# Pairing a minibinder with a peptidase strand

A methionine sits at the centre of this site, on a strand that offers backbone hydrogen bonds between largely hydrophobic helical surfaces. The target is a bacterial serine peptidase of the prolyl oligopeptidase family.

Target sequence: MINRFIKSSVDSRRLYVMGMSLGGYGTWDIITRRPTTFAAAVPICGGGNASKAPLLAKTPIWAFHGDEDDSVSVSESRRMIAALKKAGGQARYTEYKGVGHNSWVRAFKEPDFLSWIFAQTQSEGPTKAQNRTPTRSRRTWAI

Starting 67-residue minibinder: SAFDEVREILRKRGFRFTHEEAPFEIIGNFPYLEVRIYGEEDPDVEIMRFLVPNEEELLEAVKSLFG

Co-folded model of the target and the binder:
């Protein structure tokens, strides 16, 4: 399933980020700090700084939230999406009625979730790759 | 452990990962995990990044998307 989408991973314009809960906040944050790094972002049941929405105008975003989320209010996503629309950004938003703080379970089962994400590429030309060459990256391999 | 399970699921699908704590102060001083996923065809090229509260939430996400 996911493997057929990732076979194009050698294309440096196809780095994606997603996260939920605290990581949903992190997702909103990282795409404002690195506005040209990611081809698409999926912040789930998080929130961010709506005043920074102009920085996100060229990033494809699909956000998710449950309207009965008692840990992170659905108003957090609603505020970000409204600000993105006002700033001319193109955001997709799915809100689940009756869903609490586990909306990522539903989001990951959306029939076009993977196809939407992996259809996105960065809008810059092919000579402006935004993925860093990882030969000098600082990483610890998972054990 | 959750990381062991994540590693096995990803390995079976031809992926590897690294992780680190990322400091973030939006809701208190609570860090989250920044997880970078790499494919087998080019092990130095990151393909996806997960931002998750902890290793248990990472496992749930990996089971849903890769399992």
């Amino acid at each position: 399933m996911i493997n057929r989408f990732i076979k194009s991973s050698v294309d440096s314009r196809r780095l994606y980020v997603m996260g939920m809960s605290l990581g949903g906040y992190g997702t909103w944050d990282i795409i404002t700090r690195r506005p040209t790094t990611f081809a698409a972002a999926v912040p789930i049941c998080g929130g961010g700084n709506a005043s920074k929405a102009p920085l996100l105008a060229k990033t494809p975003i699909w956000a998710f939230h449950g309207d009965e989320d008692d840990s992170v209010s659905v108003s957090e996503s609603r505020r970000m999406i409204a600000a993105l629309k006002k700033a001319g950004g193109q955001a997709r938003y799915t809100e689940y009625k009756g869903v609490g703080h586990n909306s990522w379970v539903r989001a990951f089962k959306e029939p076009d979730f993977l196809s939407w994400i992996f259809a996105q590429t960065q809008s810059e030309g092919p000579t402006k790759a935004q993925n860093r060459t990882p030969t000098r990256s600082r990483r610890t391999w998972a054990i | 452990s959750a990381f062991d399970e994540v590693r096995e699921i990803l390995r079976k699908r031809g992926f590897r990962f690294t992780h680190e704590e990322a400091p973030f102060e939006i809701i208190g001083n609570f860090p989250y995990l920044e997880v970078r996923i790499y494919g087998e065809e080019d092990p130095d090229v990151e393909i996806m990044r997960f931002l998750v509260p902890n290793e248990e939430e990472l496992l749930e996400a990996v089971k849903s998307l890769f399992g």

All structures and outcomes here are computed predictions, not measurements.

That methionine is target Met18. The binder's third strand pairs with it and with Tyr16 and Met20, while the binder's second helix covers target Trp104 and Phe108. Each variant makes replacements in the current lead, initially the starting binder, and is judged against it.

## E34L, E46P, I47L, P53E

Binder Glu34 grazes target Ile30, while Glu46, Ile47 and Pro53 meet target Leu15, Ile6 and Met20, respectively. The replacements are expected to hurt greatly.

The binder shifts: Leu34 reaches target Trp141 and Ile143, Leu47 leaves Ile6, and Glu53 moves to Leu22. Pro46 only brushes Leu15 and may distort the entrance to the pairing strand.

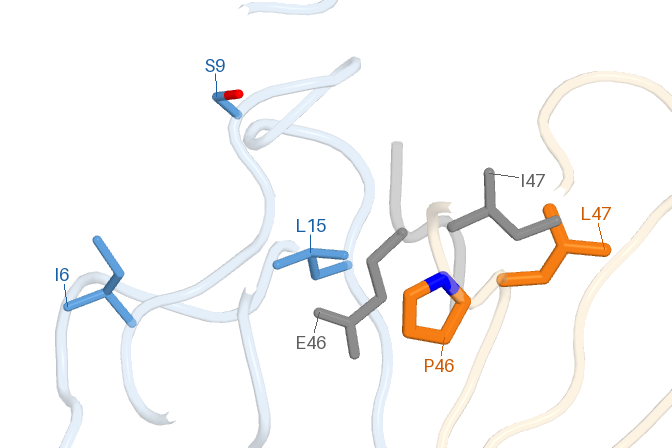
I47L and E46P near target Ile6, Ser9 and Leu15, with old side chains gray, new ones orange and target residues blue. These views use one predicted model apiece and draw its polar contacts as dashes; the text goes by what most predictions agree on, which may be fewer bonds.

## F17E, Y32Q, Y38D, L65Y

Binder Tyr32 contacts target Leu22 and Gly26, and Leu65 contacts Met18, Phe108 and Phe113; binder Phe17 and Tyr38 make little or no contact. This variant is expected to hurt badly.

No reliable pose emerges. Tyrosine may crowd position 65, or the new charges may destabilize the binder's sheet.

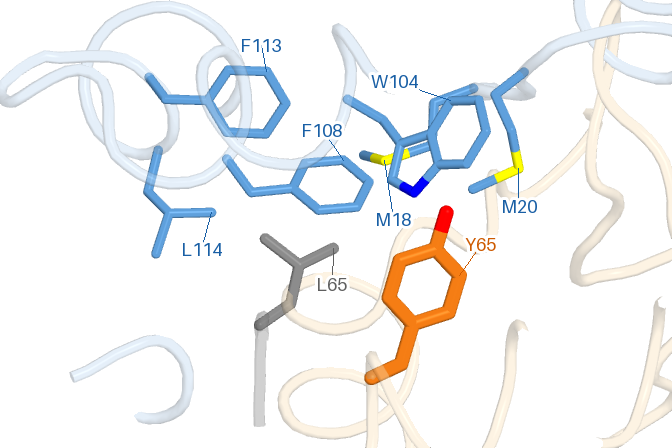
L65Y overlaid on the earlier pose, near target Met18, Phe108 and Phe113.

## E20R, F50L, E57Q, S64L

Binder Phe50, Glu57 and Ser64 rest against target Met18, Trp104 and Phe108, respectively; Glu20 has no steady partner. The set is expected to help and becomes the current lead.

In a shifted pose, binder Leu50 keeps Met18, Gln57 skims Met20 and Trp104, and Leu64 covers both Val105 and Phe108. Leucine plausibly buries this nonpolar patch better than serine, although no replacement is tested alone.

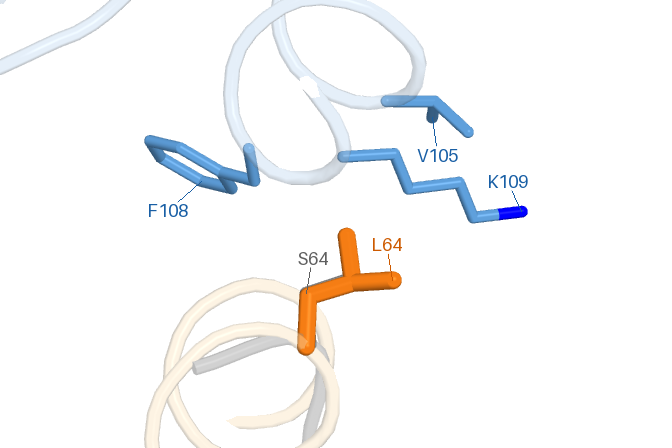
S64L beside target Val105, Phe108 and Lys109.

## E25Q, L50K, A61P, F66Y

Binder Leu50 touches target Met18, Ala61 touches Phe108, and Phe66 touches Ile2 and Ile6; Glu25 lacks steady contact. Together the replacements are expected to hurt severely.

The binder cannot be placed reliably. Lysine probably buries a charge, and proline may break the second helix.

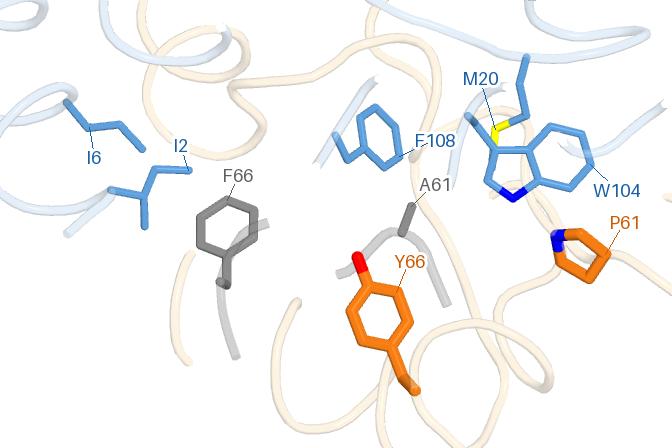
F66Y and A61P overlaid on the earlier pose, near target Ile2, Ile6 and Phe108.

## E34A, E60D, L65A, F66Y

Binder Glu60 hydrogen-bonds to target Trp104, Leu65 meets Phe108 and Phe113, Phe66 meets Ile2 and Ile6, and Glu34 grazes Ile30. This combination is expected to hurt greatly.

The pose shifts, binder Ala65 loses Phe113, and Tyr66 bonds to the Phe108 backbone. Asp60 loses Trp104, perhaps because it is too short.

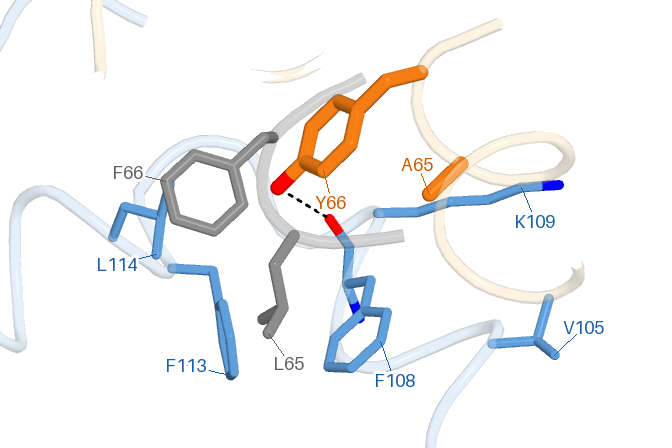
L65A and F66Y near target Phe108 and Phe113, with the old binder overlaid on the new pose.

## F15L, F24W, E34Q, L51T

Binder Leu51 nestles among target Val17, Gly23, Gly26 and Thr27. Binder Phe15 meets Asn3 and Ile6, Phe24 meets Leu22, and Glu34 grazes Ile30. The variant is expected neither to help nor to hurt appreciably, and is not kept.

Binder Thr51 preserves strand pairing and adds hydrogen bonds to target Thr27 and the Met18 and Gly23 backbones, possibly offsetting lost packing. Leu15 loses target Asn3, while Trp24 adds Tyr25.

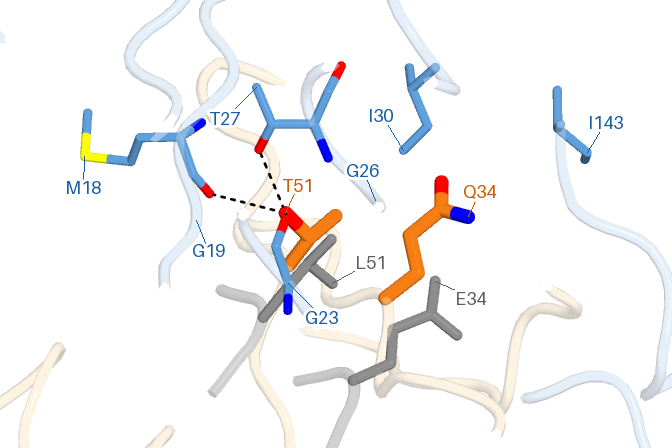
L51T and E34Q near target Gly23, Thr27 and Ile30.

## V52N, L64F, L65M, F66Y

Binder Val52 lies against target Met20, while Leu64, Leu65 and Phe66 together cover target Val105, Phe108, Phe113, Ile2 and Ile6. Replacing them is expected to hurt badly.

No dependable pose remains. Asparagine may suit methionine poorly, and reshaping neighboring helix residues may spoil their fit.

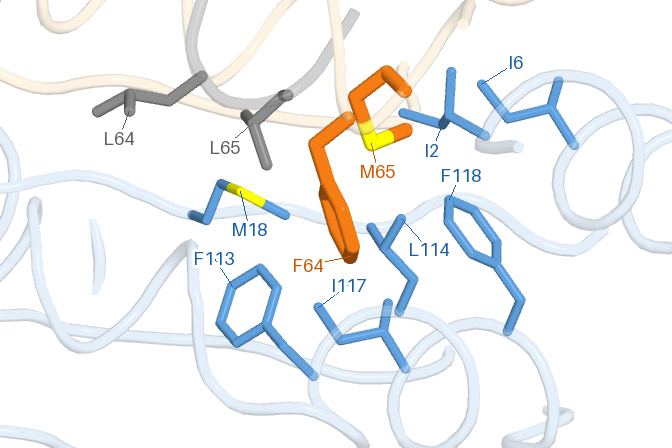
L64F and L65M overlaid on the earlier pose, near target Met18, Phe113 and Leu114.

## E41R, L51A, E60D, L65S

Binder Glu41 forms a salt bridge with target Lys7, Leu51 fills the hollow by Gly23, Glu60 bonds to Trp104, and Leu65 meets Phe108 and Phe113. These replacements are expected to hurt severely.

Placement becomes uncertain, plausibly because two hydrophobic anchors shrink while a paired charge reverses.

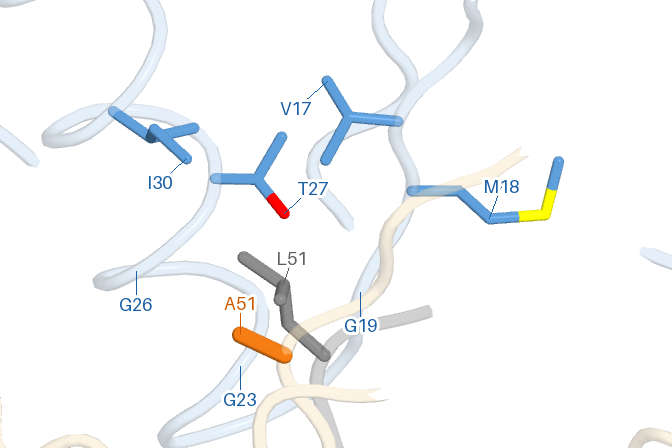
L51A overlaid on the earlier pose, near target Val17, Gly23 and Thr27.

## E25F, E41L, L51V, V52L

Binder Glu41 pairs with target Lys7, Leu51 bonds to the Met18 and Met20 backbones, and Val52 touches Met20; Glu25 has no steady partner. The set is expected to hurt greatly.

The binder docks differently, with positions 41, 51 and 52 disengaged and Phe25 pairing with target Met18. The newly hydrophobic loop may offer a competing surface.

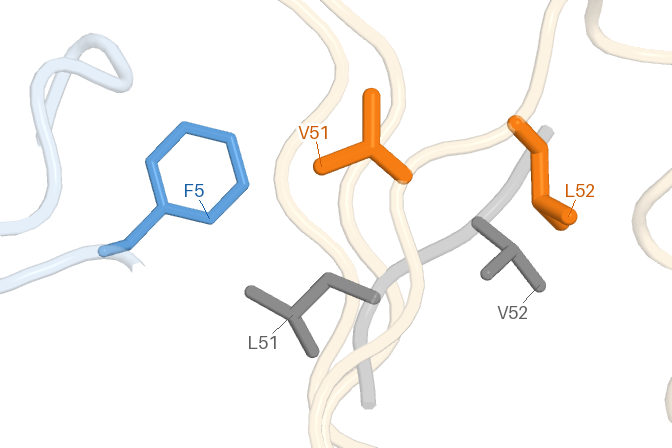
L51V and L52 from V52L near target Phe5, with the old binder overlaid on the new pose.

## F24W, P53L, E60I, F66W

Binder Phe24 meets target Leu22, Pro53 meets Met20, Glu60 bonds to Trp104, and Phe66 meets Ile2 and Ile6. This variant is expected to hurt.

In a different pose, binder Trp24 finds target Arg34, Leu53 finds Leu22 and Gly23, Ile60 finds Met20, and Trp66 finds Leu114. The new packing apparently fails to repay the original contacts.

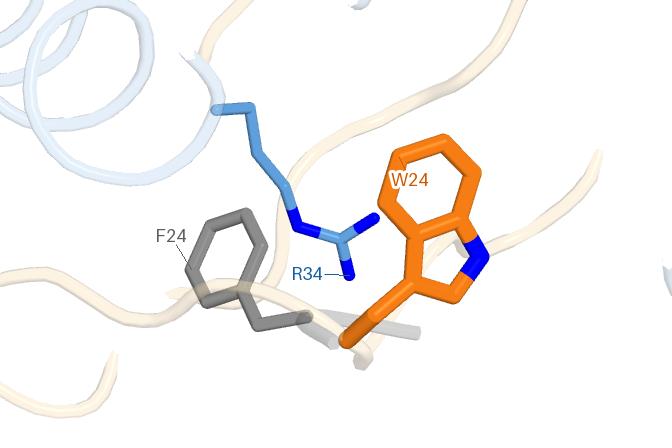
F24W beside target Arg34, with the old binder overlaid on the new pose.

## E25D, E46P, L51R, E60Q

Binder Glu46 touches target Leu15, Leu51 occupies the Gly23 hollow, and Glu60 bonds to Trp104; Glu25 lacks steady contact. The replacements are expected to hurt badly.

Binder Gln60 keeps its bond, and Arg51 stays paired but trades Val17 and Thr27 for Ile30. Binder Ile47 loses its backbone bond to Tyr16. Charge in the hollow and proline at 46 are both plausible causes.

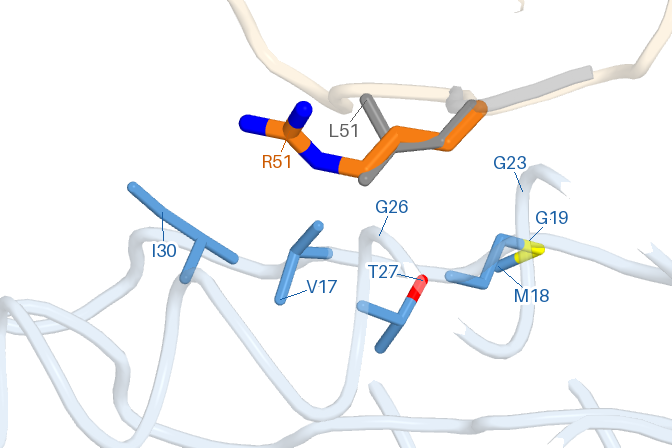
L51R near target Gly23, Gly26 and Ile30.

## E25D, M48S, R49P, L50R

Binder Met48 and Leu50 touch target Met18, Arg49 pairs with the Tyr16 and Met18 backbones, and Glu25 has no steady partner. This combination is expected to hurt severely.

No reliable pose forms. Proline lacks the amide hydrogen needed for pairing, and its newly polar neighbors probably suit Met18 poorly.

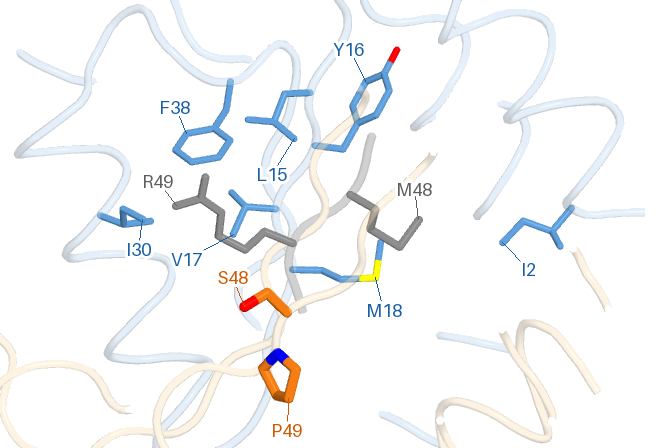
R49P and M48S overlaid on the earlier pose, near target Tyr16, Val17 and Met18.

## R16I, E25R, F30E, Y38F

Of these binder residues, only Phe30 steadily touches the target, at Leu22. The variant is expected to help and becomes the current lead.

Binder Glu30 merely skims Leu22, and the other three remain unengaged. Elsewhere, binder Asp42 and Val45 gain target Val10, while Pro53 loosens from Met20. These contacts do not clearly explain the gain.

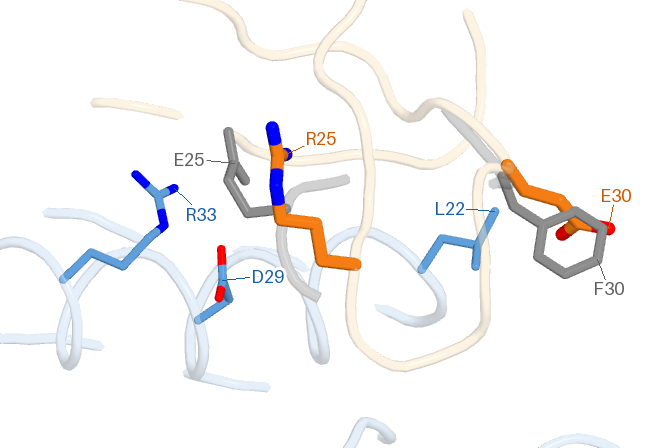
E25R and F30E near target Leu22, Asp29 and Arg33.

## R13Y, I47M, E60S, L65A

Binder Arg13 and Glu60 hydrogen-bond to target Asn3 and Trp104, respectively; Ile47 meets Ile6 and Val10, and Leu65 meets Phe108 and Phe113. Replacing them is expected to hurt greatly.

The pose shifts. Binder Met47 retains only its backbone bond to Tyr16 and the others disengage, suggesting that strand pairing needs support on its flanks.

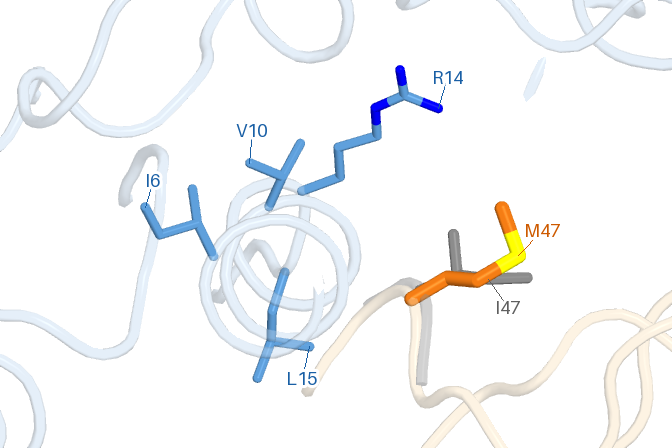
I47M near target Ile6, Val10 and Leu15.

## I27W, Y32Q, V52I, P53F

Binder Ile27, Tyr32 and Val52 touch target Tyr25, Gly26 and Met20, respectively; Pro53 grazes Met20 through Leu22. The set is expected to hurt badly.

Binder Trp27 adds Leu22 and Val72, Gln32 moves to Leu22, Ile52 keeps Met20, and Phe53 disengages. Contacts with target Ile2, Asn3 and Ile6 are lost, perhaps outweighing the gains.

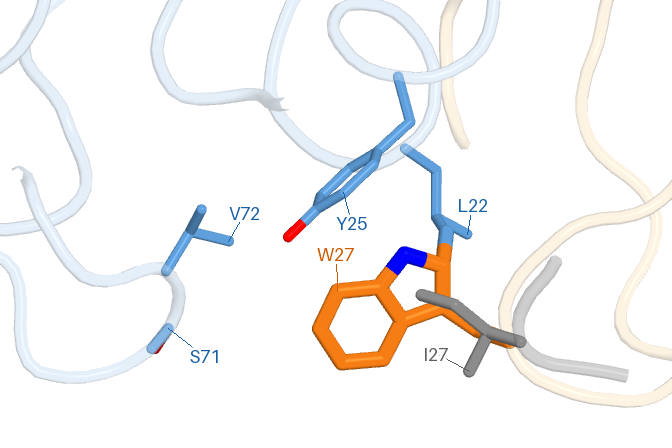
I27W near target Leu22, Tyr25 and Val72, with the old binder overlaid on the new pose.

## Y32Q, I47E, L51F, A61Y

Binder Tyr32 and Leu51 adjoin target Gly26, Ile47 meets Ile6 and Val10, and Ala61 faces Phe108. These replacements are expected to hurt severely.

The pose is unresolved. Aromatic rings may overfill positions 51 and 61, while glutamate would face a nonpolar patch.

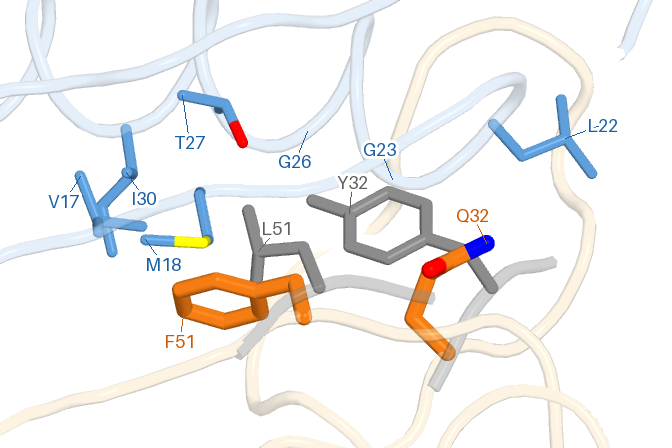
L51F and Y32Q near target Leu22, Gly23 and Gly26.

## Y32K, E46R, L51I, E60D

Binder Tyr32 touches target Gly26, Glu46 touches Leu15, Leu51 pairs with Met18 and Met20, and Glu60 bonds to Trp104. This variant is expected to hurt greatly.

The binder shifts: Lys32 moves to Leu22, Ile51 loses the Met20 bond, and Asp60 loses Trp104. Arg46 reaches Tyr16 and Phe118 but nears target Arg14. Repulsion and lost hydrogen bonds may both contribute.

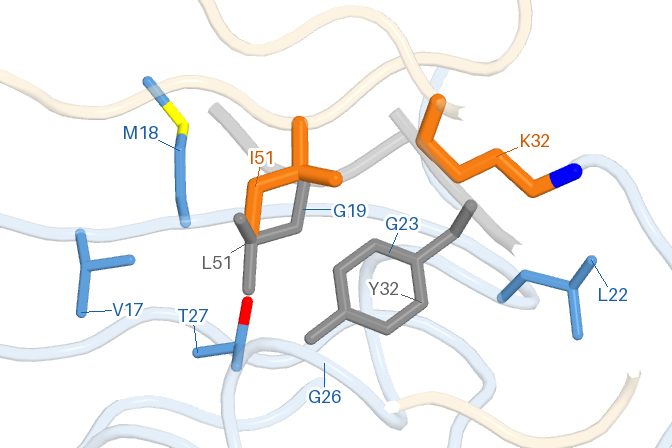
L51I and Y32K near target Met18, Leu22 and Gly26.

## What this target wants

The best design overall carries E20R, F50L, E57Q and S64L together with R16I, E25R, F30E and Y38F.

Final sequence: SAFDEVREILRKRGFIFTHREAPFRIIGNEPYLEVRIFGEEDPDVEIMRLLVPNEEQLLEAVKLLFG

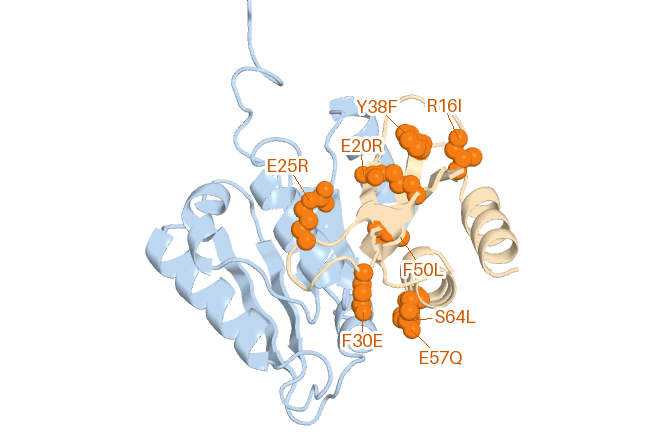
The final complex, with the target pale blue, the binder pale orange and side chains that differ from the start as orange spheres.

The predictions favor an intact binder strand at positions 47–52, paired with target Tyr16, Met18 and Met20. Its packing is mostly hydrophobic: binder Ile47 against Ile6 and Val10, Met48 and Leu50 against Met18, and Val52 against Met20. Position 51 suits leucine in the glycine-lined hollow, with hydrogen-bonding threonine apparently tolerated.

On the binder's second helix, they favor Glu60 reaching target Trp104, a small Ala61 against Phe108, leucines at 64 and 65 over Val105, Phe108 and Phe113, and Phe66 against Ile2. Binder Tyr32 beside target Gly26 also appears worth keeping.

They disfavor proline in or just before the pairing strand, new charges on hydrophobic patches, shorter side chains at 60 or 65, and added bulk at 51 or 61. Because replacements always come in groups, each preference remains an inference.